Tuning a minibinder against ribosomal RNA small subunit methyltransferase G

The target is ribosomal RNA small subunit methyltransferase G from Arthrobacter sp. 9V.

Target sequence: MLAPLLEARGRVADVGSGAGLPGLVLAIARPDVEFVLIEPMERRTDWLRAEADRLGLQNVTVLRGRAEDVADEVVVDQVTARAVSALSKLIPLTVPLVRSGGQLILMKGARVDEEIEKARKVILRKRLSDVEVLELGDGGVDETTRVFRATVD

Starting binder: DDDDEEYVDGLADGFIAKLAAIFNAFENGDVDDDVFFAKLREILDKFAEKFKAYRRRRREREEEEEEDD

Modelled complex:
């Protein structure tokens, strides 16, 4: 589900990558896509760099910083993130990283529809279009995971 | 051939879901830091190994097809 959503030979920022979710898994699955893993904590960025090196990944760059602080340095086709905050807060932080016509691909939980309703004003203010909720996975997992996808104007 | 891309995409989604479960346990305080990072490494190793095996098998299949031609 997630891997095929990524543009061929595109560039993806994984915001708040932490322990590499979903960024490292996607980097393994999509060697044609360049990944920028954005994480503010030094211990986490050290770990991410060590894992990328150990796994032999050549399509991963790790940037230490908060998304709002590195937005001037990074412009990507798509942003991935595991839900570390409400959509209403996450959308303003991620939109500046994405080129016009690019996408947000944000992993959320079972309450994503409620979050979308609460974020309706932000979605309109940021001019997001093609808002979708997709379900992650095809079995074998106890957790319900949903993906918020939207196009940046 | 198209089944190969679908297999890889399904495999990645499965591992992402496993990682999400481990993250939830860690955020809830159910898992110690050392256990958390060990589990992450284990899951990443399994995925990388399966993906590497998939790519090797595909290359071997392509080589056999060239020899038959």
């Amino acid at each position: 589900m997630l891997a095929p959503l990524l543009e061929a030979r595109g560039r993806v920022a994984d915001v708040g990558s932490g322990a590499g979710l979903p960024g490292l898994v996607l980097a393994i699955a999509r060697p044609d896509v360049e990944f920028v893993l954005i994480e503010p904590m030094e211990r986490r960025t050290d770990w991410l760099r060590a894992e990328a090196d150990r796994l032999g990944l050549q399509n991963v760059t790790v940037l230490r910083g908060r998304a709002e602080d590195v937005a001037d340095e990074v412009v990507v086709d798509q942003v991935t993130a595991r839900a570390v905050s409400a959509l209403s807060k996450l959308i303003p932080l991620t939109v500046p990283l994405v080129r016009s016509g690019g996408q947000l691909i944000l992993m959320k939980g079972a309450r994503v529809d409620e979050e979308i309703e609460k974020a309706r004003k932000v979605i309109l203010r940021k001019r997001l279009s093609d808002v979708e909720v997709l379900e992650l996975g095809d079995g074998g997992v106890d957790e319900t995971t949903r993906v918020f996808r939207a196009t940046v104007d | 051939d198209d089944d190969d891309e679908e297999y890889v995409d399904g495999l990645a989604d499965g591992f992402i879901a496993k990682l999400a479960a481990i993250f939830n346990a860690f955020e809830n305080g159910d898992v110690d830091d050392d256990v958390f990072f060990a589990k992450l490494r284990e899951i990443l190793d399994k995925f990388a190994e399966k993906f590497k095996a998939y790519r090797r098998r595909r290359r071997e299949r392509e080589e056999e097809e060239e020899e038959d031609d």

All structures and binding changes here are computed predictions, not experimental observations.

If F51N is made, predicted binding is comparable to that of the starting design, our first incumbent. Phe51, in the binder's second helix, rests against the target's Ile28 and Ala29. Asparagine gives up Ala29 but hydrogen-bonds to the Ile28 backbone, perhaps an even trade. The swap is not kept.

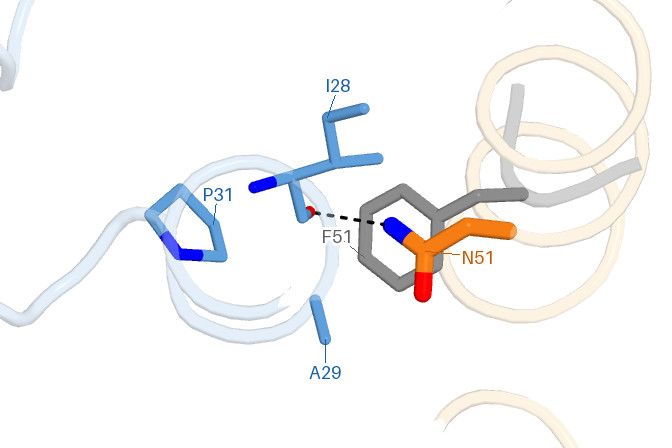
F51N beside target Ile28, Ala29 and Pro31, with the old side chain gray, the new one orange and target residues blue. Here and below, any dashes link polar atoms that lie close in one sampled model; only those that persist from model to model count as bonds in the text.

The next mutant combines D33P, L44M and F51M, and its predicted effect is neutral, so the incumbent stays. In the second helix, proline removes a salt bridge to the target's Arg43, Met44 trades target Trp47 for Val25, and Met51 keeps only Ile28. New contacts from binder Arg55 to target Ile28 and Pro31 may compensate.

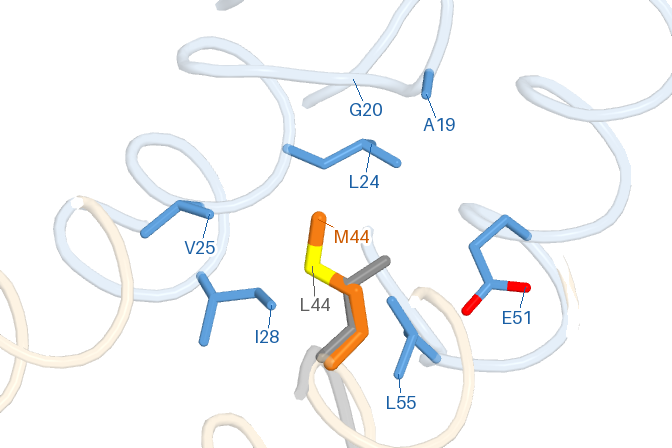
L44M among target Leu24, Val25 and Ile28.

Now consider F37Y. Modelled binding is essentially unaffected, and the swap is dropped. This second-helix ring stays against the target's Trp47 while shifting from Arg44 to Arg43, so the added hydroxyl appears tolerated without helping.

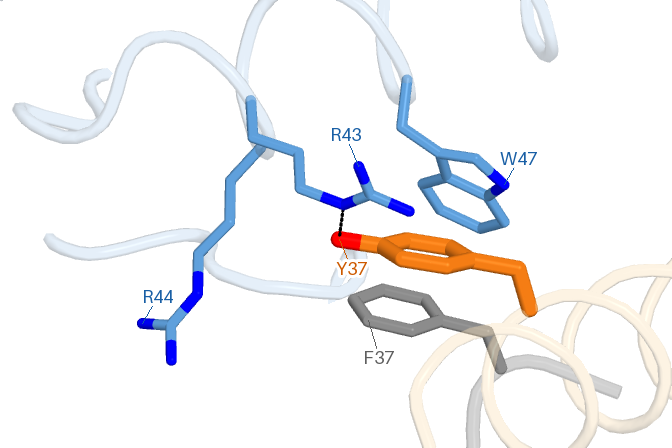
F37Y near target Arg43, Arg44 and Trp47.

With V8Q, E27A and L44F together, predicted binding is weaker than the incumbent's, and the mutant is set aside. In the first helix, Val8 only grazes the target's Ala29 and Glu27 pairs with its Arg82; Leu44 lies against its Leu24 and Trp47. Lost charge or added bulk could hurt, but the mutant cannot be placed reliably on the target, leaving the cause open.

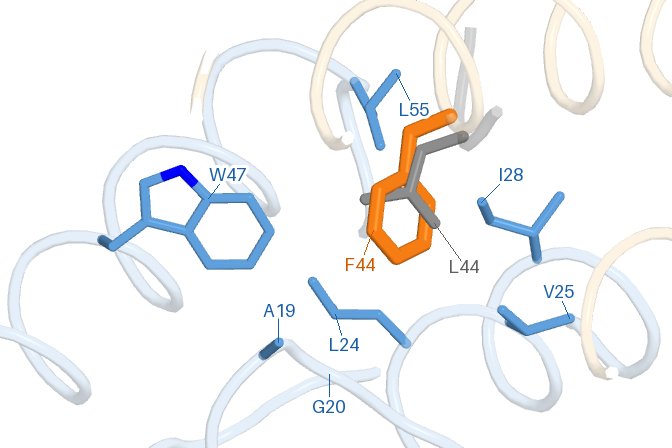
L44F with target Leu24, Val25 and Trp47.

For computed binding, D13A, F37M and D45E are jointly inconsequential, and none is kept. Ala13, in the first helix, loses aspartate's hydrogen bonds to the backbone of target Met1 and Leu2. Met37 still covers the target's Arg44 and Trp47, and Glu45 preserves a salt bridge to its Arg54. Opposing effects could be hidden in this tie.

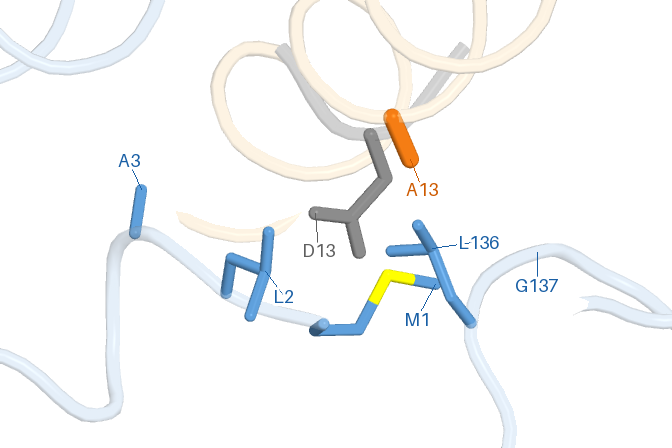
D13A near target Met1, Leu2 and Leu136.

G14I, D33E and F47A come next, and predicted binding moves sharply upward. All three enter the new incumbent. Ile14 makes no lasting contact, though replacing glycine may steady the first helix. The longer Glu33 reaches the target's Arg44 as well as Arg43. Ala47 surrenders phenylalanine's packing on target Val25, Ile28 and Ala29, while binder Phe15 and Leu19 now meet Val25. Removing the ring may let the first helix settle closer, but no swap can be credited alone.

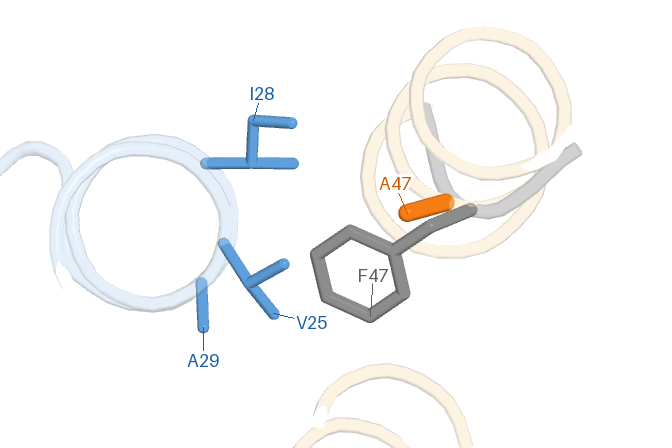
F47A facing target Val25, Ile28 and Ala29.

If F15W and L19M are made, binding is expected to be comparable, so the incumbent stands. Trp15 meets the target's Val25 just as phenylalanine does, and Met19 keeps its Leu21 but loses Val25. Both first-helix sites remain hydrophobic, which may explain the tolerance.

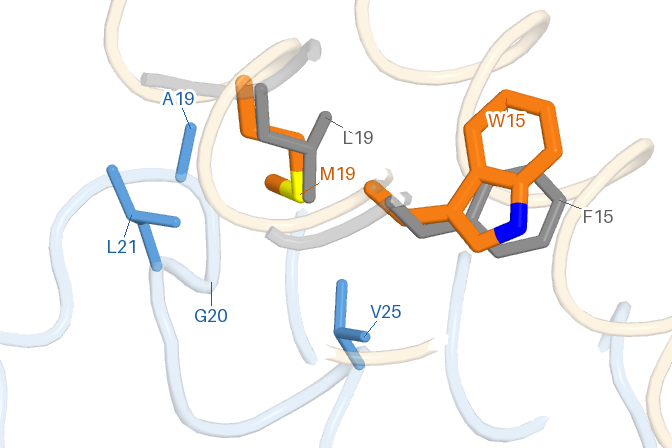
L19M and F15W beside target Leu21 and Val25.

The pair F23E and R41S has a favorable predicted effect and is carried forward. In the first helix, Glu23 replaces a ring lying against the target's Arg82 with a salt bridge to it. In the second, Ser41 exchanges arginine's salt bridge to target Glu51 for a hydrogen bond and removes a positive charge close to target Arg54. Both plausibly suit this arginine-rich surface, though their shares are unknown.

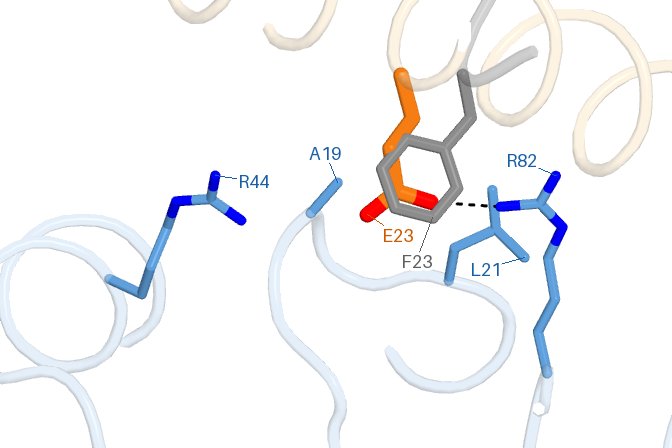
F23E near target Arg82, Ala19 and Leu21.

Here E23G, S41A and L44F are examined. Modelled binding is greatly diminished, and the incumbent stays. Gly23 loses the salt bridge to target Arg82, and Ala41 loses the hydrogen bond to target Glu51. Phe44 adds the target's Gly20 and Val25 to leucine's partners, but wider contact need not mean a better fit. Both mutants containing L44F fare worse, though each also removes an acid facing Arg82.

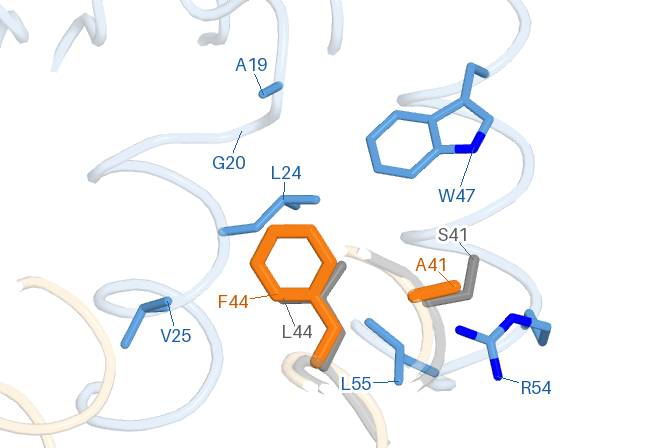
L44F and S41A among target Leu24, Trp47 and Arg54.

The mutant carrying D13S, F15W and L40A is predicted to bind more weakly than the incumbent and is discarded. Ser13 loses the backbone hydrogen bond to target Leu2 and the contact with Leu136, while Trp15 stays on Val25. In the second helix, Ala40 keeps the target's Trp47 but no longer reaches Ala19, possibly leaving a gap that leucine fills.

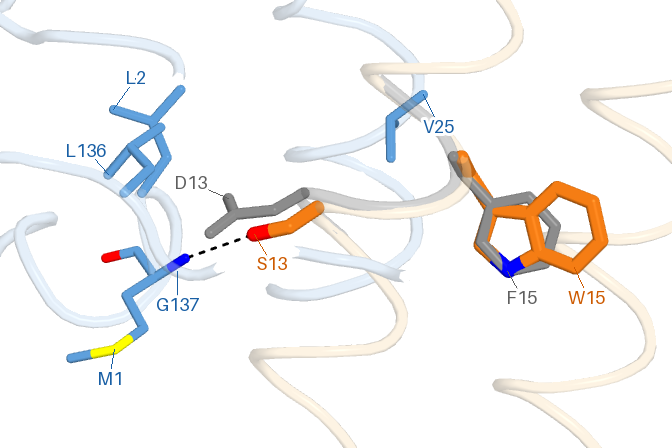
D13S and F15W with target Met1, Leu2 and Val25.

For predicted binding, E23D with A48P is harmful, and neither is kept. Asp23 retains the salt bridge to target Arg82, and Pro48 still touches target Ile28. However, binder Leu44 loses the target's Leu24 and Leu55. Proline may distort the second helix, although the shorter acid could also contribute.

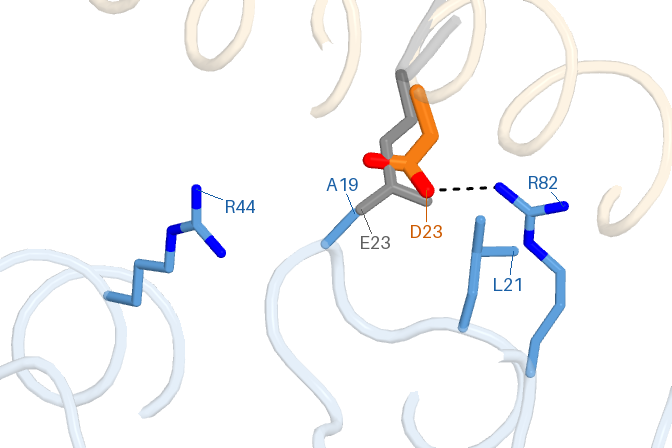
E23D near target Arg82 and Ala19.

Next is F51L, for which computed binding moves downward, so the incumbent keeps Phe51. Leucine touches the same target residues, Ile28 and Ala29. The contacts do not explain the drop, especially as asparagine is tolerated here in the starting design.

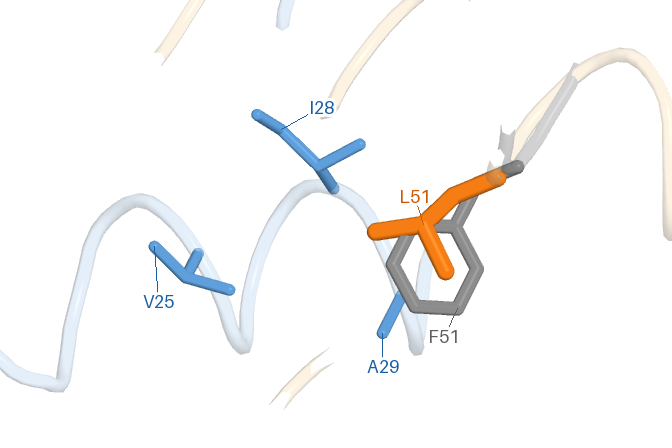
F51L against target Ile28 and Ala29.

If E6Y, I16F and F37L are made, binding is likely to be poorer, and the incumbent remains. Position 6, early in the first helix, has little contact with either side chain. Ile16 sits among the target's Leu21, Pro22, Val25, Leu26 and Met107; phenylalanine loses Met107 and picks up Leu2, perhaps fitting this hydrophobic patch less well. Leu37 keeps target Trp47 but leaves Arg43 and Arg44.

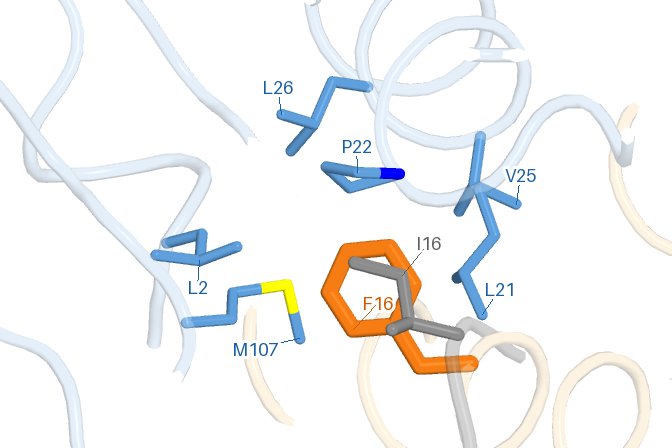
I16F among target Leu2, Leu21, Pro22, Val25, Leu26 and Met107.

D13A, now on its own, has a strongly favorable predicted effect, and this mutant becomes the incumbent. Aspartate touches the target's Met1 and Leu136 and hydrogen-bonds to its Leu2 backbone. Alanine nestles against Leu136 and Val141, while binder Asp9 takes up backbone bonds to Met1 and Leu2. A small nonpolar group probably suits these hydrophobic neighbors better than a charge. The earlier tie involving D13A has other swaps and a different background, either of which could mask the benefit.

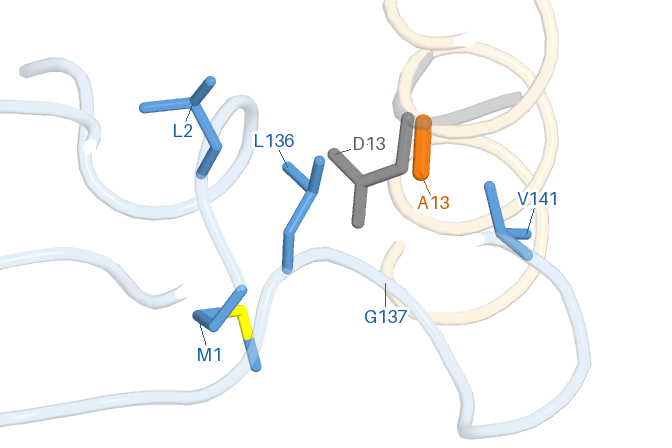
D13A beside target Met1, Leu2, Leu136 and Val141.

Now consider R55F. Predicted binding is about unchanged, and Arg55 stays. At this second-helix position, arginine hydrogen-bonds to the target's Ile28 backbone and touches Pro31. Phenylalanine instead lies against Ala29 and Pro31, apparently replacing the bond with packing of similar value.

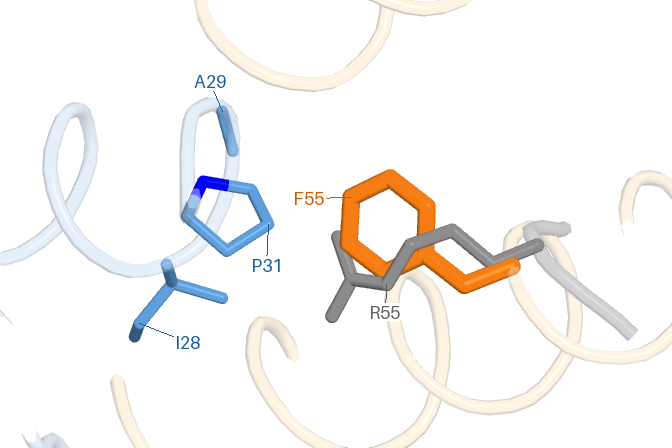
R55F near target Ile28, Ala29 and Pro31.

With I14L and F51M, modelled binding is on par with the incumbent's, and neither is adopted. Ile14, which by now rests on the target's Val141, gives way to a leucine that only brushes it. Met51 preserves contact with target Ile28 and Ala29, so both swaps look conservative.

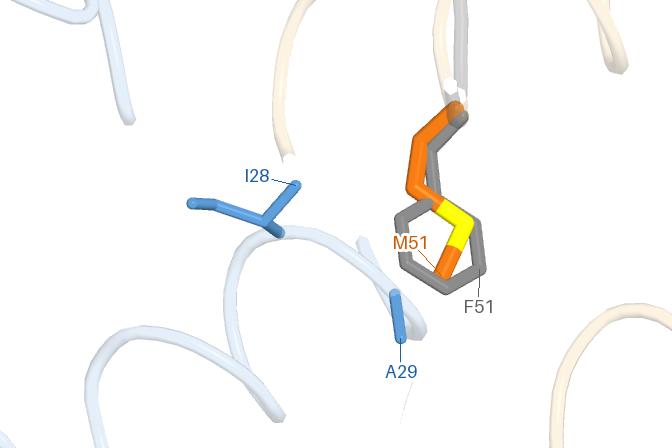
F51M against target Ile28 and Ala29.

For predicted binding, L19Y, E33Q and L40H are together very harmful, and the incumbent holds. Tyr19 adds a hydrogen bond to the target's Ala19 backbone, while Gln33 reduces the salt bridge with its Arg43 to a hydrogen bond. His40 keeps target Ala19 and Trp47, but binder Leu44 loses Trp47. Polar groups in the hydrophobic center may be costly, as may the lost charge.

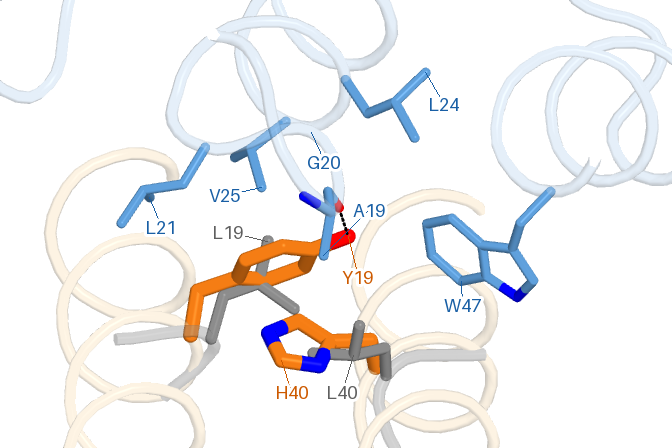
L19Y and L40H among target Ala19, Leu21, Val25 and Trp47.

The best design carries D13A, G14I, F23E, D33E, R41S and F47A. It has a confidently modelled interface and is predicted to bind far better than the starting design.

Final binder: DDDDEEYVDGLAAIFIAKLAAIENAFENGDVDEDVFFAKLSEILDKAAEKFKAYRRRRREREEEEEEDD

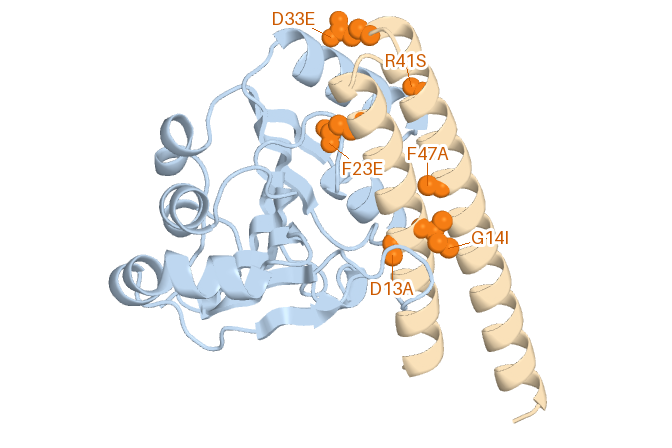
The final complex, with the target pale blue, the binder pale orange and side chains that differ from the start shown as orange spheres.

The predictions favor a hydrophobic center with moderately sized side chains. Binder Ile16 and Leu19 cover the target's Leu21 and Val25, while Leu40 and Leu44 lie against its Trp47, alongside the ring of Phe37. Alanine at binder position 13, facing target Leu136 and Val141, is the only gain shown by a lone swap, and alanine at 47 accompanies the other large gain. Binder positions 15, 51 and 55 allow some variety, although leucine at 51 is disfavored.

Around this center, the predictions favor acids facing the target's arginines: binder Glu23 for Arg82, Glu33 and Asp34 for Arg43, and Asp45 for Arg54, with a small polar serine at 41 in place of a positive charge. On the weaker evidence of combined swaps, they argue against aromatic bulk at binder positions 16 and 44, polar rings at 19 and 40, shrinking Leu40, proline at 48, and removing the acid that meets target Arg82.